Researcher: The target is a DUF1048 domain-containing protein from Streptomyces massasporeus: MSIQDIIEGKKQWRAHVARVKALPPDYQIVYKEMQKYLFKVGPVSLSDGPLLPEIVDFFEQGAATGKGVLTLIGTDVAAFCDDLIKDSPTYADAYLEAMSGEPGGAKK

The starting nanobody, numbered sequentially along its chain: QVQLQESGGGLVQAGGSLRLSCAASGNIDLIIYMGWYRQAPGKEREFVAGIQDDDTDYADSVKGRFTISRDNAKNTVYLQMNSLKPEDTAVYYCAAAVGLNFVQYWGQGTQVTVSS

This is the structural model for those sequences.
Amino acid sequence: MSIQDIIEGKKQWRAHVARVKALPPDYQIVYKEMQKYLFKVGPVSLSDGPLLPEIVDFFEQGAATGKGVLTLIGTDVAAFCDDLIKDSPTYADAYLEAMSGEPGGAKK
Amino acid sequence: QVQLQESGGGLVQAGGSLRLSCAASGNIDLIIYMGWYRQAPGKEREFVAGIQDDDTDYADSVKGRFTISRDNAKNTVYLQMNSLKPEDTAVYYCAAAVGLNFVQYWGQGTQVTVSS
Repeated sequence: MSIQDIIEGKKQWRAHVARVKALPPDYQIVYKEMQKYLFKVGPVSLSDGPLLPEIVDFFEQGAATGKGVLTLIGTDVAAFCDDLIKDSPTYADAYLEAMSGEPGGAKK
Repeated sequence: QVQLQESGGGLVQAGGSLRLSCAASGNIDLIIYMGWYRQAPGKEREFVAGIQDDDTDYADSVKGRFTISRDNAKNTVYLQMNSLKPEDTAVYYCAAAVGLNFVQYWGQGTQVTVSS
């Protein structure tokens, strides 16, 4: 990893954090609850692109219409997350695929 | 890319205490969430505890007995395990969710064995 790659990654991350902080407070709360839930269910990835920016894209669109976050996603945050990841590889499959790349980890 | 190294596992008698450590290195500025999982023989890997900023969360089976904490200066997360039971016997894995893809990285695991 080059110094240029490290600088660009931190710049992209700061831009993302700024987008989250610009969301209405109810959206920010649910964003954090989604991260908590996604961590608990284990490693997942969406094939269509970066997971967190896609969530923020969806939240920005909903917020622009004046909707509250629970009106947008329903009252069950876990169910919404499950729908987002239902076609993702299983935990074991995602872990095995990650082991062919660079992530560290334990294997069972 | 984040590397996680667990330490502090071992053999302890029921009722005893143990403190696990997880040191993170690499792109640590992009770490969003850290925590611990465990896996006992013949069982599925299960969530134990997690921490994001000052927000902590625990599996029901460990609430009141285990405490997760973080030392940001050392990029280290701790799991203080008190009142240990034989049912707590497992390999404990540190995990971190990192970056825009929320990619989970895992350590190699550390064995905790609780004897009666």

Modeller: All structures and outcomes here are computed, and none has been confirmed by experiment.

Researcher: What does L100P do? The binder's L100, in CDR3, rests against target W13, H16 and P53, and forms backbone hydrogen bonds with target L51 and L52.

Modeller: It is expected to hurt. Proline keeps W13, P53 and the bond to L52, but loses H16 and the bond to L51. Its missing amide hydrogen probably leaves the backbone pairing incomplete.

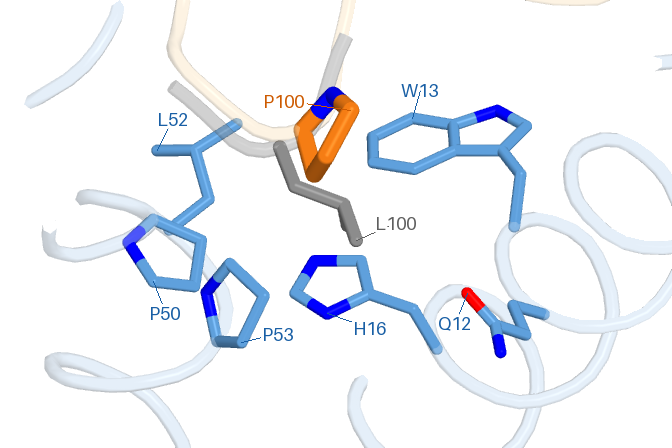
L100P near target W13, H16, L52 and P53, with the old side chain gray, the new one orange and target residues blue. These views use one predicted model apiece and draw its polar contacts as dashes; the text counts only contacts that most of the models share.

Researcher: And Q104F, also in CDR3? The glutamine touches target F39 and hydrogen-bonds to its backbone.

Modeller: The modelled interface improves, and this variant becomes the parent sequence. Phenylalanine gives up that bond but covers target F39, G42 and P43, while binder Y37 gains a hydrogen bond to the G42 backbone. A broad ring seems to suit this nonpolar patch.

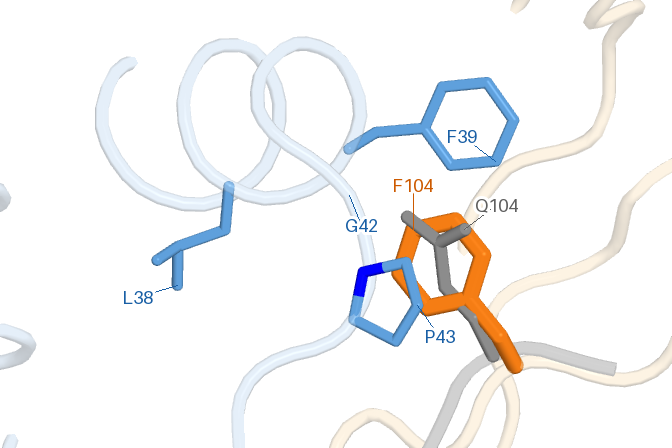
Q104F with target F39, G42 and P43.

Researcher: The binder's A95, at the base of CDR3, also touches target F39. What about A95Y?

Modeller: This variant is predicted to bind worse. Tyrosine contacts F39 and hydrogen-bonds to its backbone, but binder Y37 loses those same interactions. The larger residue appears to displace a useful neighbor.

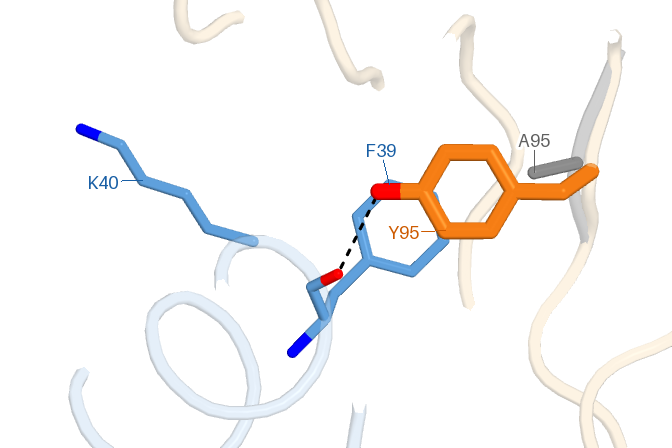
A95Y with target F39 and K40, the old binder overlaid on the new pose.

Researcher: In CDR3, F102 sits among target Q35, L38, F39 and L52. How does F102I fare?

Modeller: It is predicted to impair binding severely. Isoleucine retains F39 and L52 and adds a backbone hydrogen bond to target G49, but loses Q35 and L38. The pose shifts, drawing binder L30 off target W13. The shorter, branched side chain probably cannot fill the ring's space.

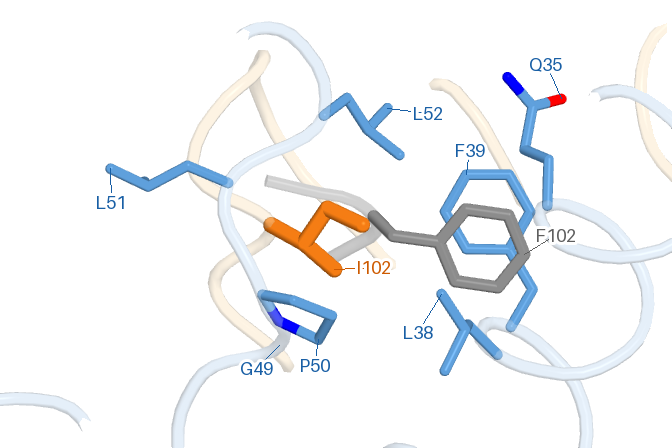
F102I with target Q35, L38, F39, G49 and L52.

Researcher: What about G35S in the binder's CDR1? That glycine only grazes target F39.

Modeller: The modelled interface deteriorates sharply. Serine finds no lasting contact, and the binder moves, with CDR1 losing contacts to target W13 and Q35. There may be no room for a side chain here, though the contacts alone do not establish that.

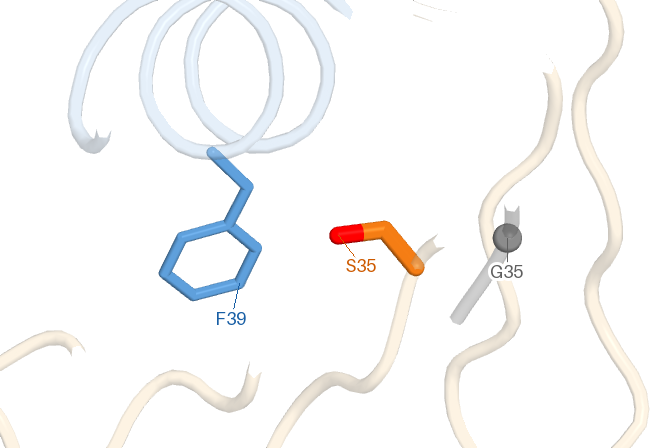
G35S with target F39.

Researcher: Suppose A95Y is paired with F102W. The alanine meets target F39, and the phenylalanine meets Q35, L38, F39 and L52.

Modeller: The pair is computed to be strongly unfavorable. Tryptophan keeps those partners and adds target L51, but the pose shifts and binder Y37 again loses F39. A95Y alone costs less, so tryptophan may add crowding, though it is not seen on its own.

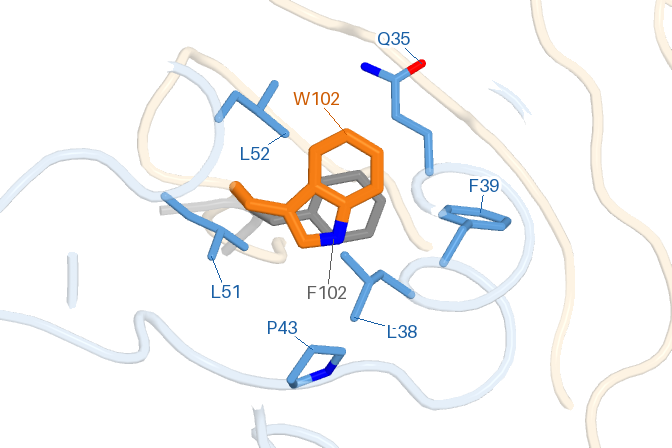
F102W with target Q35, L38, F39, L51 and L52, the old binder overlaid on the new pose.

Researcher: What happens with Y33I and G99M? In CDR1, Y33 lies against target Q35, K36 and F39; in CDR3, G99 brushes target W13 and L52.

Modeller: Together they are expected to hurt. Isoleucine keeps the tyrosine's partners, methionine makes only marginal contact, and binder D57 stops packing against target K36. These small differences do not show which replacement is responsible.

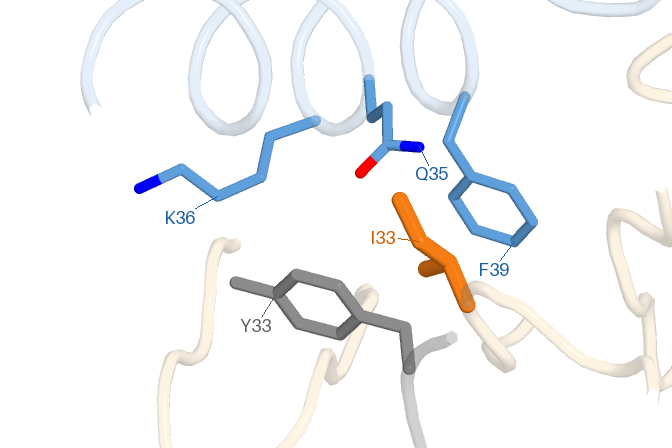
Y33I with target Q35, K36 and F39.

Researcher: And A95S with N101L, both in CDR3? A95 touches target F39, and N101 touches target P50.

Modeller: That variant is predicted to bind much worse. Serine trades F39 for target P43, and leucine leaves P50 for the target's L51 and Y95. The pose shifts and CDR1 loses contacts with W13 and Q35. Either replacement could be misplacing the loop.

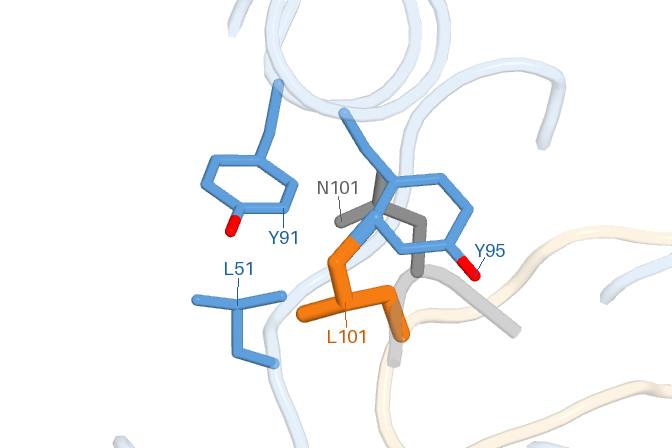
N101L with target L51, Y91 and Y95, the old binder overlaid on the new pose.

Researcher: The binder's A96, in CDR3, has only glancing contact with target F39. What does A96S do?

Modeller: Predicted binding is essentially unchanged, so the parent sequence stays. Serine is just as peripheral to F39, and its small hydroxyl seems to be accommodated without benefit.

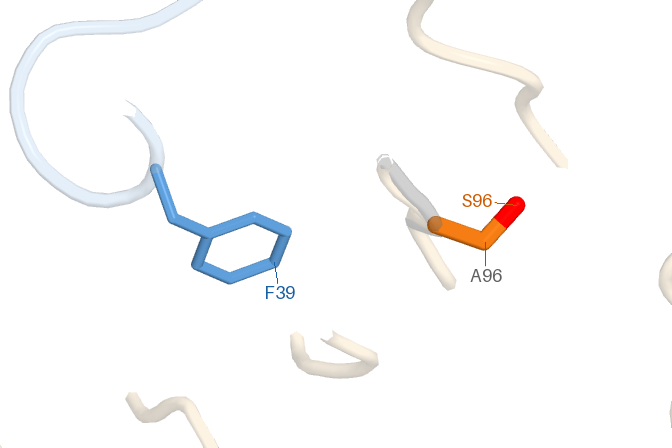
A96S with target F39, the old binder overlaid on the new pose.

Researcher: Back at the binder's G35, which skims target F39, what about G35Y?

Modeller: It is expected to hurt badly. Tyrosine reaches target F39 and P43 and hydrogen-bonds to the F39 backbone, yet the pose shifts and CDR1 loses contacts with W13 and Q35. Serine has a similar effect, suggesting that the fit depends on having no side chain here.

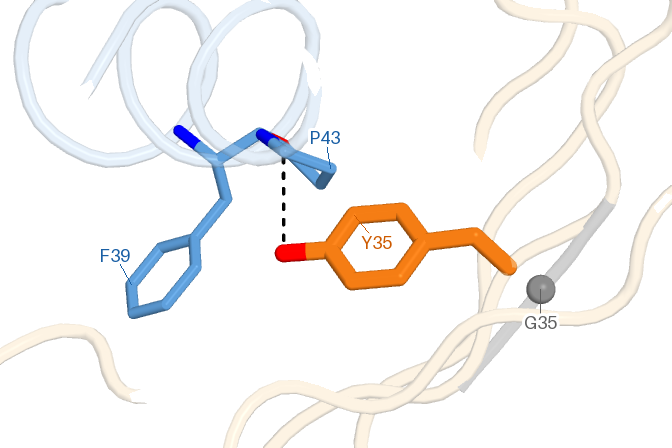
G35Y with target F39 and P43, the old binder overlaid on the new pose.

Researcher: How about I32V and Y33M in CDR1? I32 contacts target W13 and Q35, while Y33 contacts Q35, K36 and F39.

Modeller: The pair is predicted to improve binding and joins Q104F in the parent sequence. Valine keeps both partners, and methionine keeps K36 and F39. Binder D29 gains a hydrogen bond from its backbone to target W13, and binder L30 reaches target K10. Slimmer side chains may let CDR1 settle against that helix, but neither replacement can be credited alone.

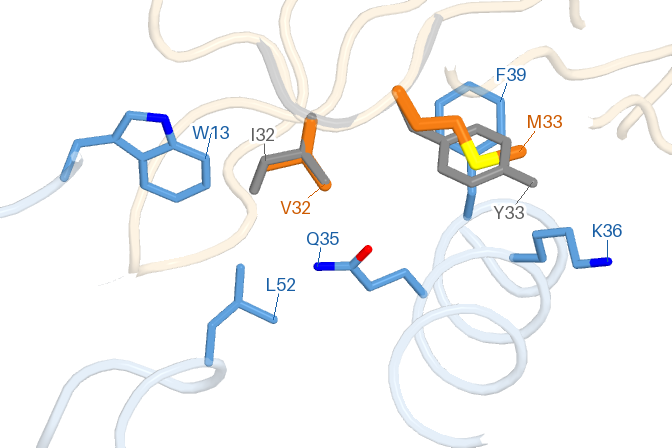
I32V and Y33M with target W13, Q35, K36 and F39, the old binder overlaid on the new pose.

Researcher: What of I28T? This CDR1 isoleucine has no consistent contact with the target.

Modeller: The modelled interface is about the same, and the replacement is not kept. Threonine also stays clear of the target, which probably explains why its polarity matters little.

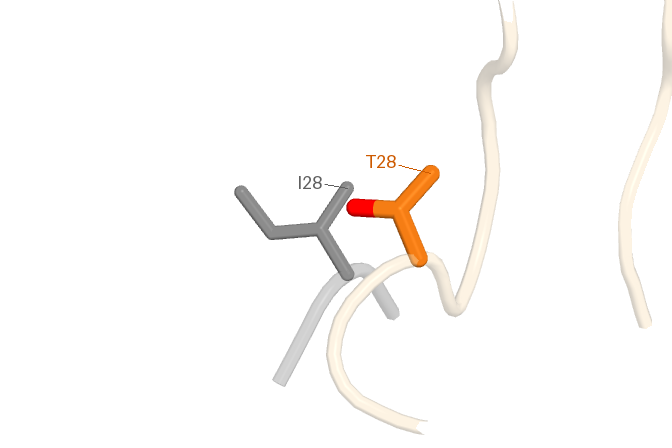
I28T, with no target residue close enough to draw.

Researcher: Take N101W with F104E in CDR3. N101 touches target P50, and F104 covers target F39, G42 and P43.

Modeller: This combination is computed to be unfavorable. Tryptophan adds target G49 and glutamate keeps the ring's partners, but binder Y37 loses its bond to G42, W106 leaves P43, and D29 loses its bond to W13. A charge on the nonpolar patch is a plausible cost, although tryptophan may contribute.

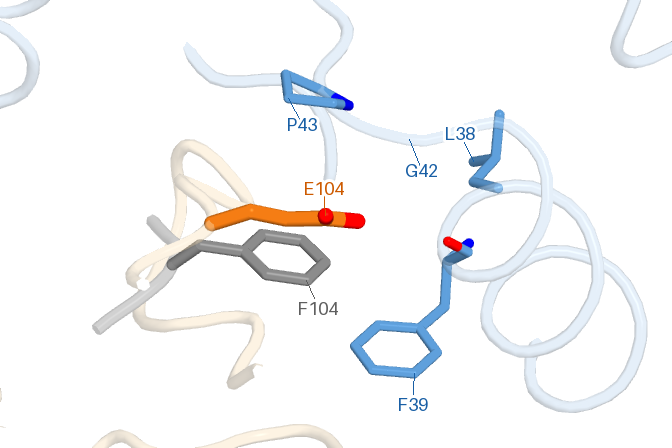
F104E with target F39, G42 and P43.

Researcher: In CDR2, D55 lies against target K36 and forms a salt bridge with it. What does D55Q do?

Modeller: It makes little difference to predicted binding, so aspartate stays. Glutamine still touches K36 and hydrogen-bonds to it. A neutral polar partner apparently serves this lysine about as well.

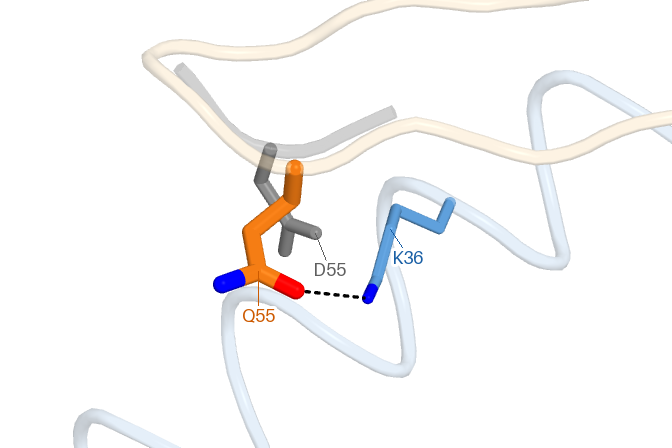
D55Q with target K36.

Researcher: And A97V with F104S, in CDR3? Both original residues touch target F39, and F104 also reaches G42 and P43.

Modeller: The modelled interface deteriorates greatly. Valine still meets F39, but serine retains only P43, and binder N101 loses target P50. Removing the ring probably uncovers the patch, though valine's share cannot be separated.

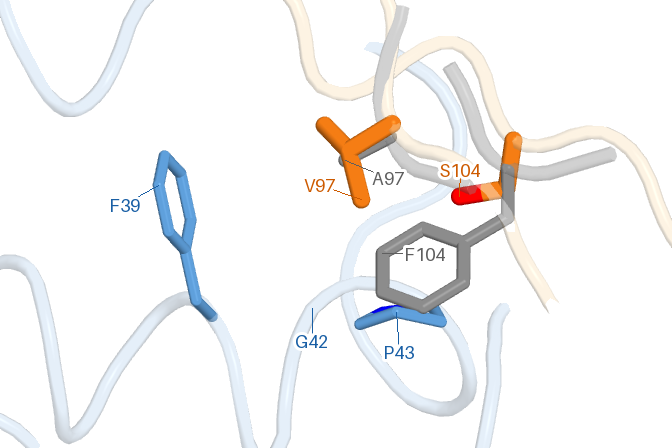
A97V and F104S with target F39, G42 and P43, the old binder overlaid on the new pose.

Researcher: What about L30V with A96V? In CDR1, L30 leans on target K10 and W13; in CDR3, A96 hardly reaches target F39.

Modeller: The variant is predicted to bind worse. V30 keeps W13 but loses K10, and V96 remains marginal. Shorter reach at position 30 or branching at 96 could account for it.

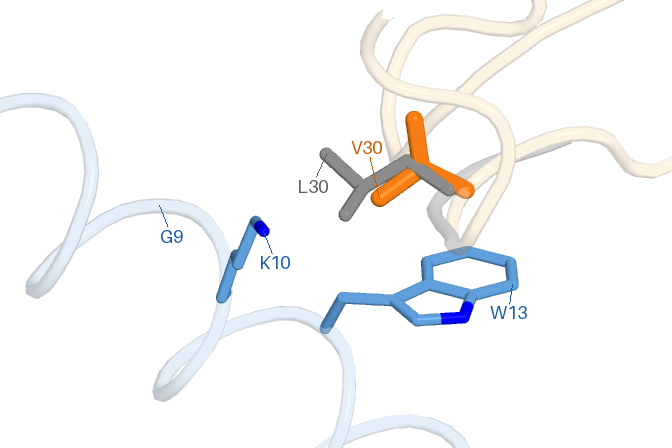
L30V with target G9, K10 and W13.

Researcher: How do D55G and F102P fare together? D55 pairs with target K36, and F102 nestles among target Q35, L38, F39, L51 and L52.

Modeller: They are predicted to impair binding heavily. Glycine loses K36, proline keeps only F39 and L52, and the pose shifts, costing CDR1 contacts with W13 and Q35. Losing the ring is a likely cause, given F102I, but D55G may add to it.

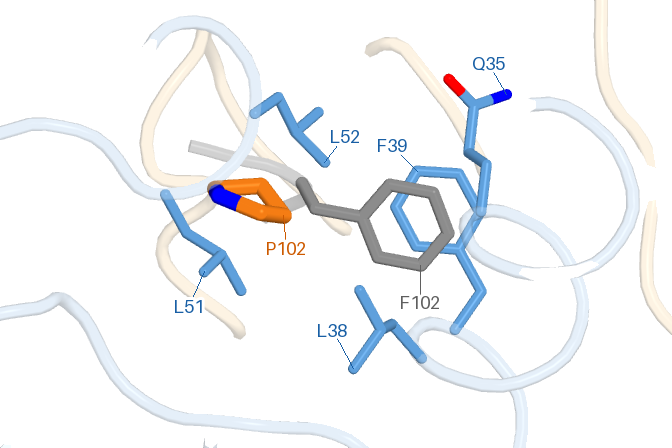
F102P with target Q35, L38, F39, L51 and L52.

Researcher: Which design is best overall?

Modeller: The one carrying Q104F, I32V and Y33M, which has a confidently modelled interface and is predicted to bind far better than the start: QVQLQESGGGLVQAGGSLRLSCAASGNIDLIVMMGWYRQAPGKEREFVAGIQDDDTDYADSVKGRFTISRDNAKNTVYLQMNSLKPEDTAVYYCAAAVGLNFVFYWGQGTQVTVSS

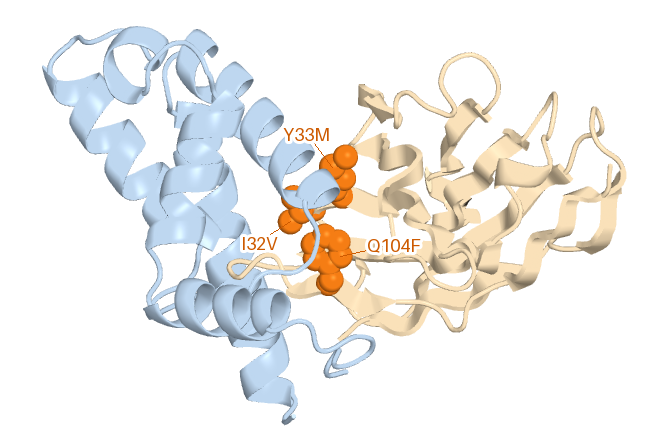
The final complex, with the target pale blue, the binder pale orange and side chains that differ from the start as orange spheres.

Researcher: What does this target want from a binder?

Modeller: The predictions favor a close, largely hydrophobic enclosure of target F39. On the binder, that means phenylalanine at 102 and 104, glycine at 35 and small residues at 95 and 97, with framework Y37 hydrogen-bonding to the target backbone and F47 alongside.

Around target W13, they favor leucine at binder positions 30 and 100, the latter also pairing with the backbone of target L51 and L52, and valine at 32 combined with methionine at 33. Binder aspartates 29, 53, 55 and 57 meet target lysines 10, 32, 36 and 40, respectively, though glutamine also serves at 55.

They disfavor proline at 100, removing either phenylalanine, and adding bulk at 35 or 95, where new contacts come at the expense of the surrounding fit.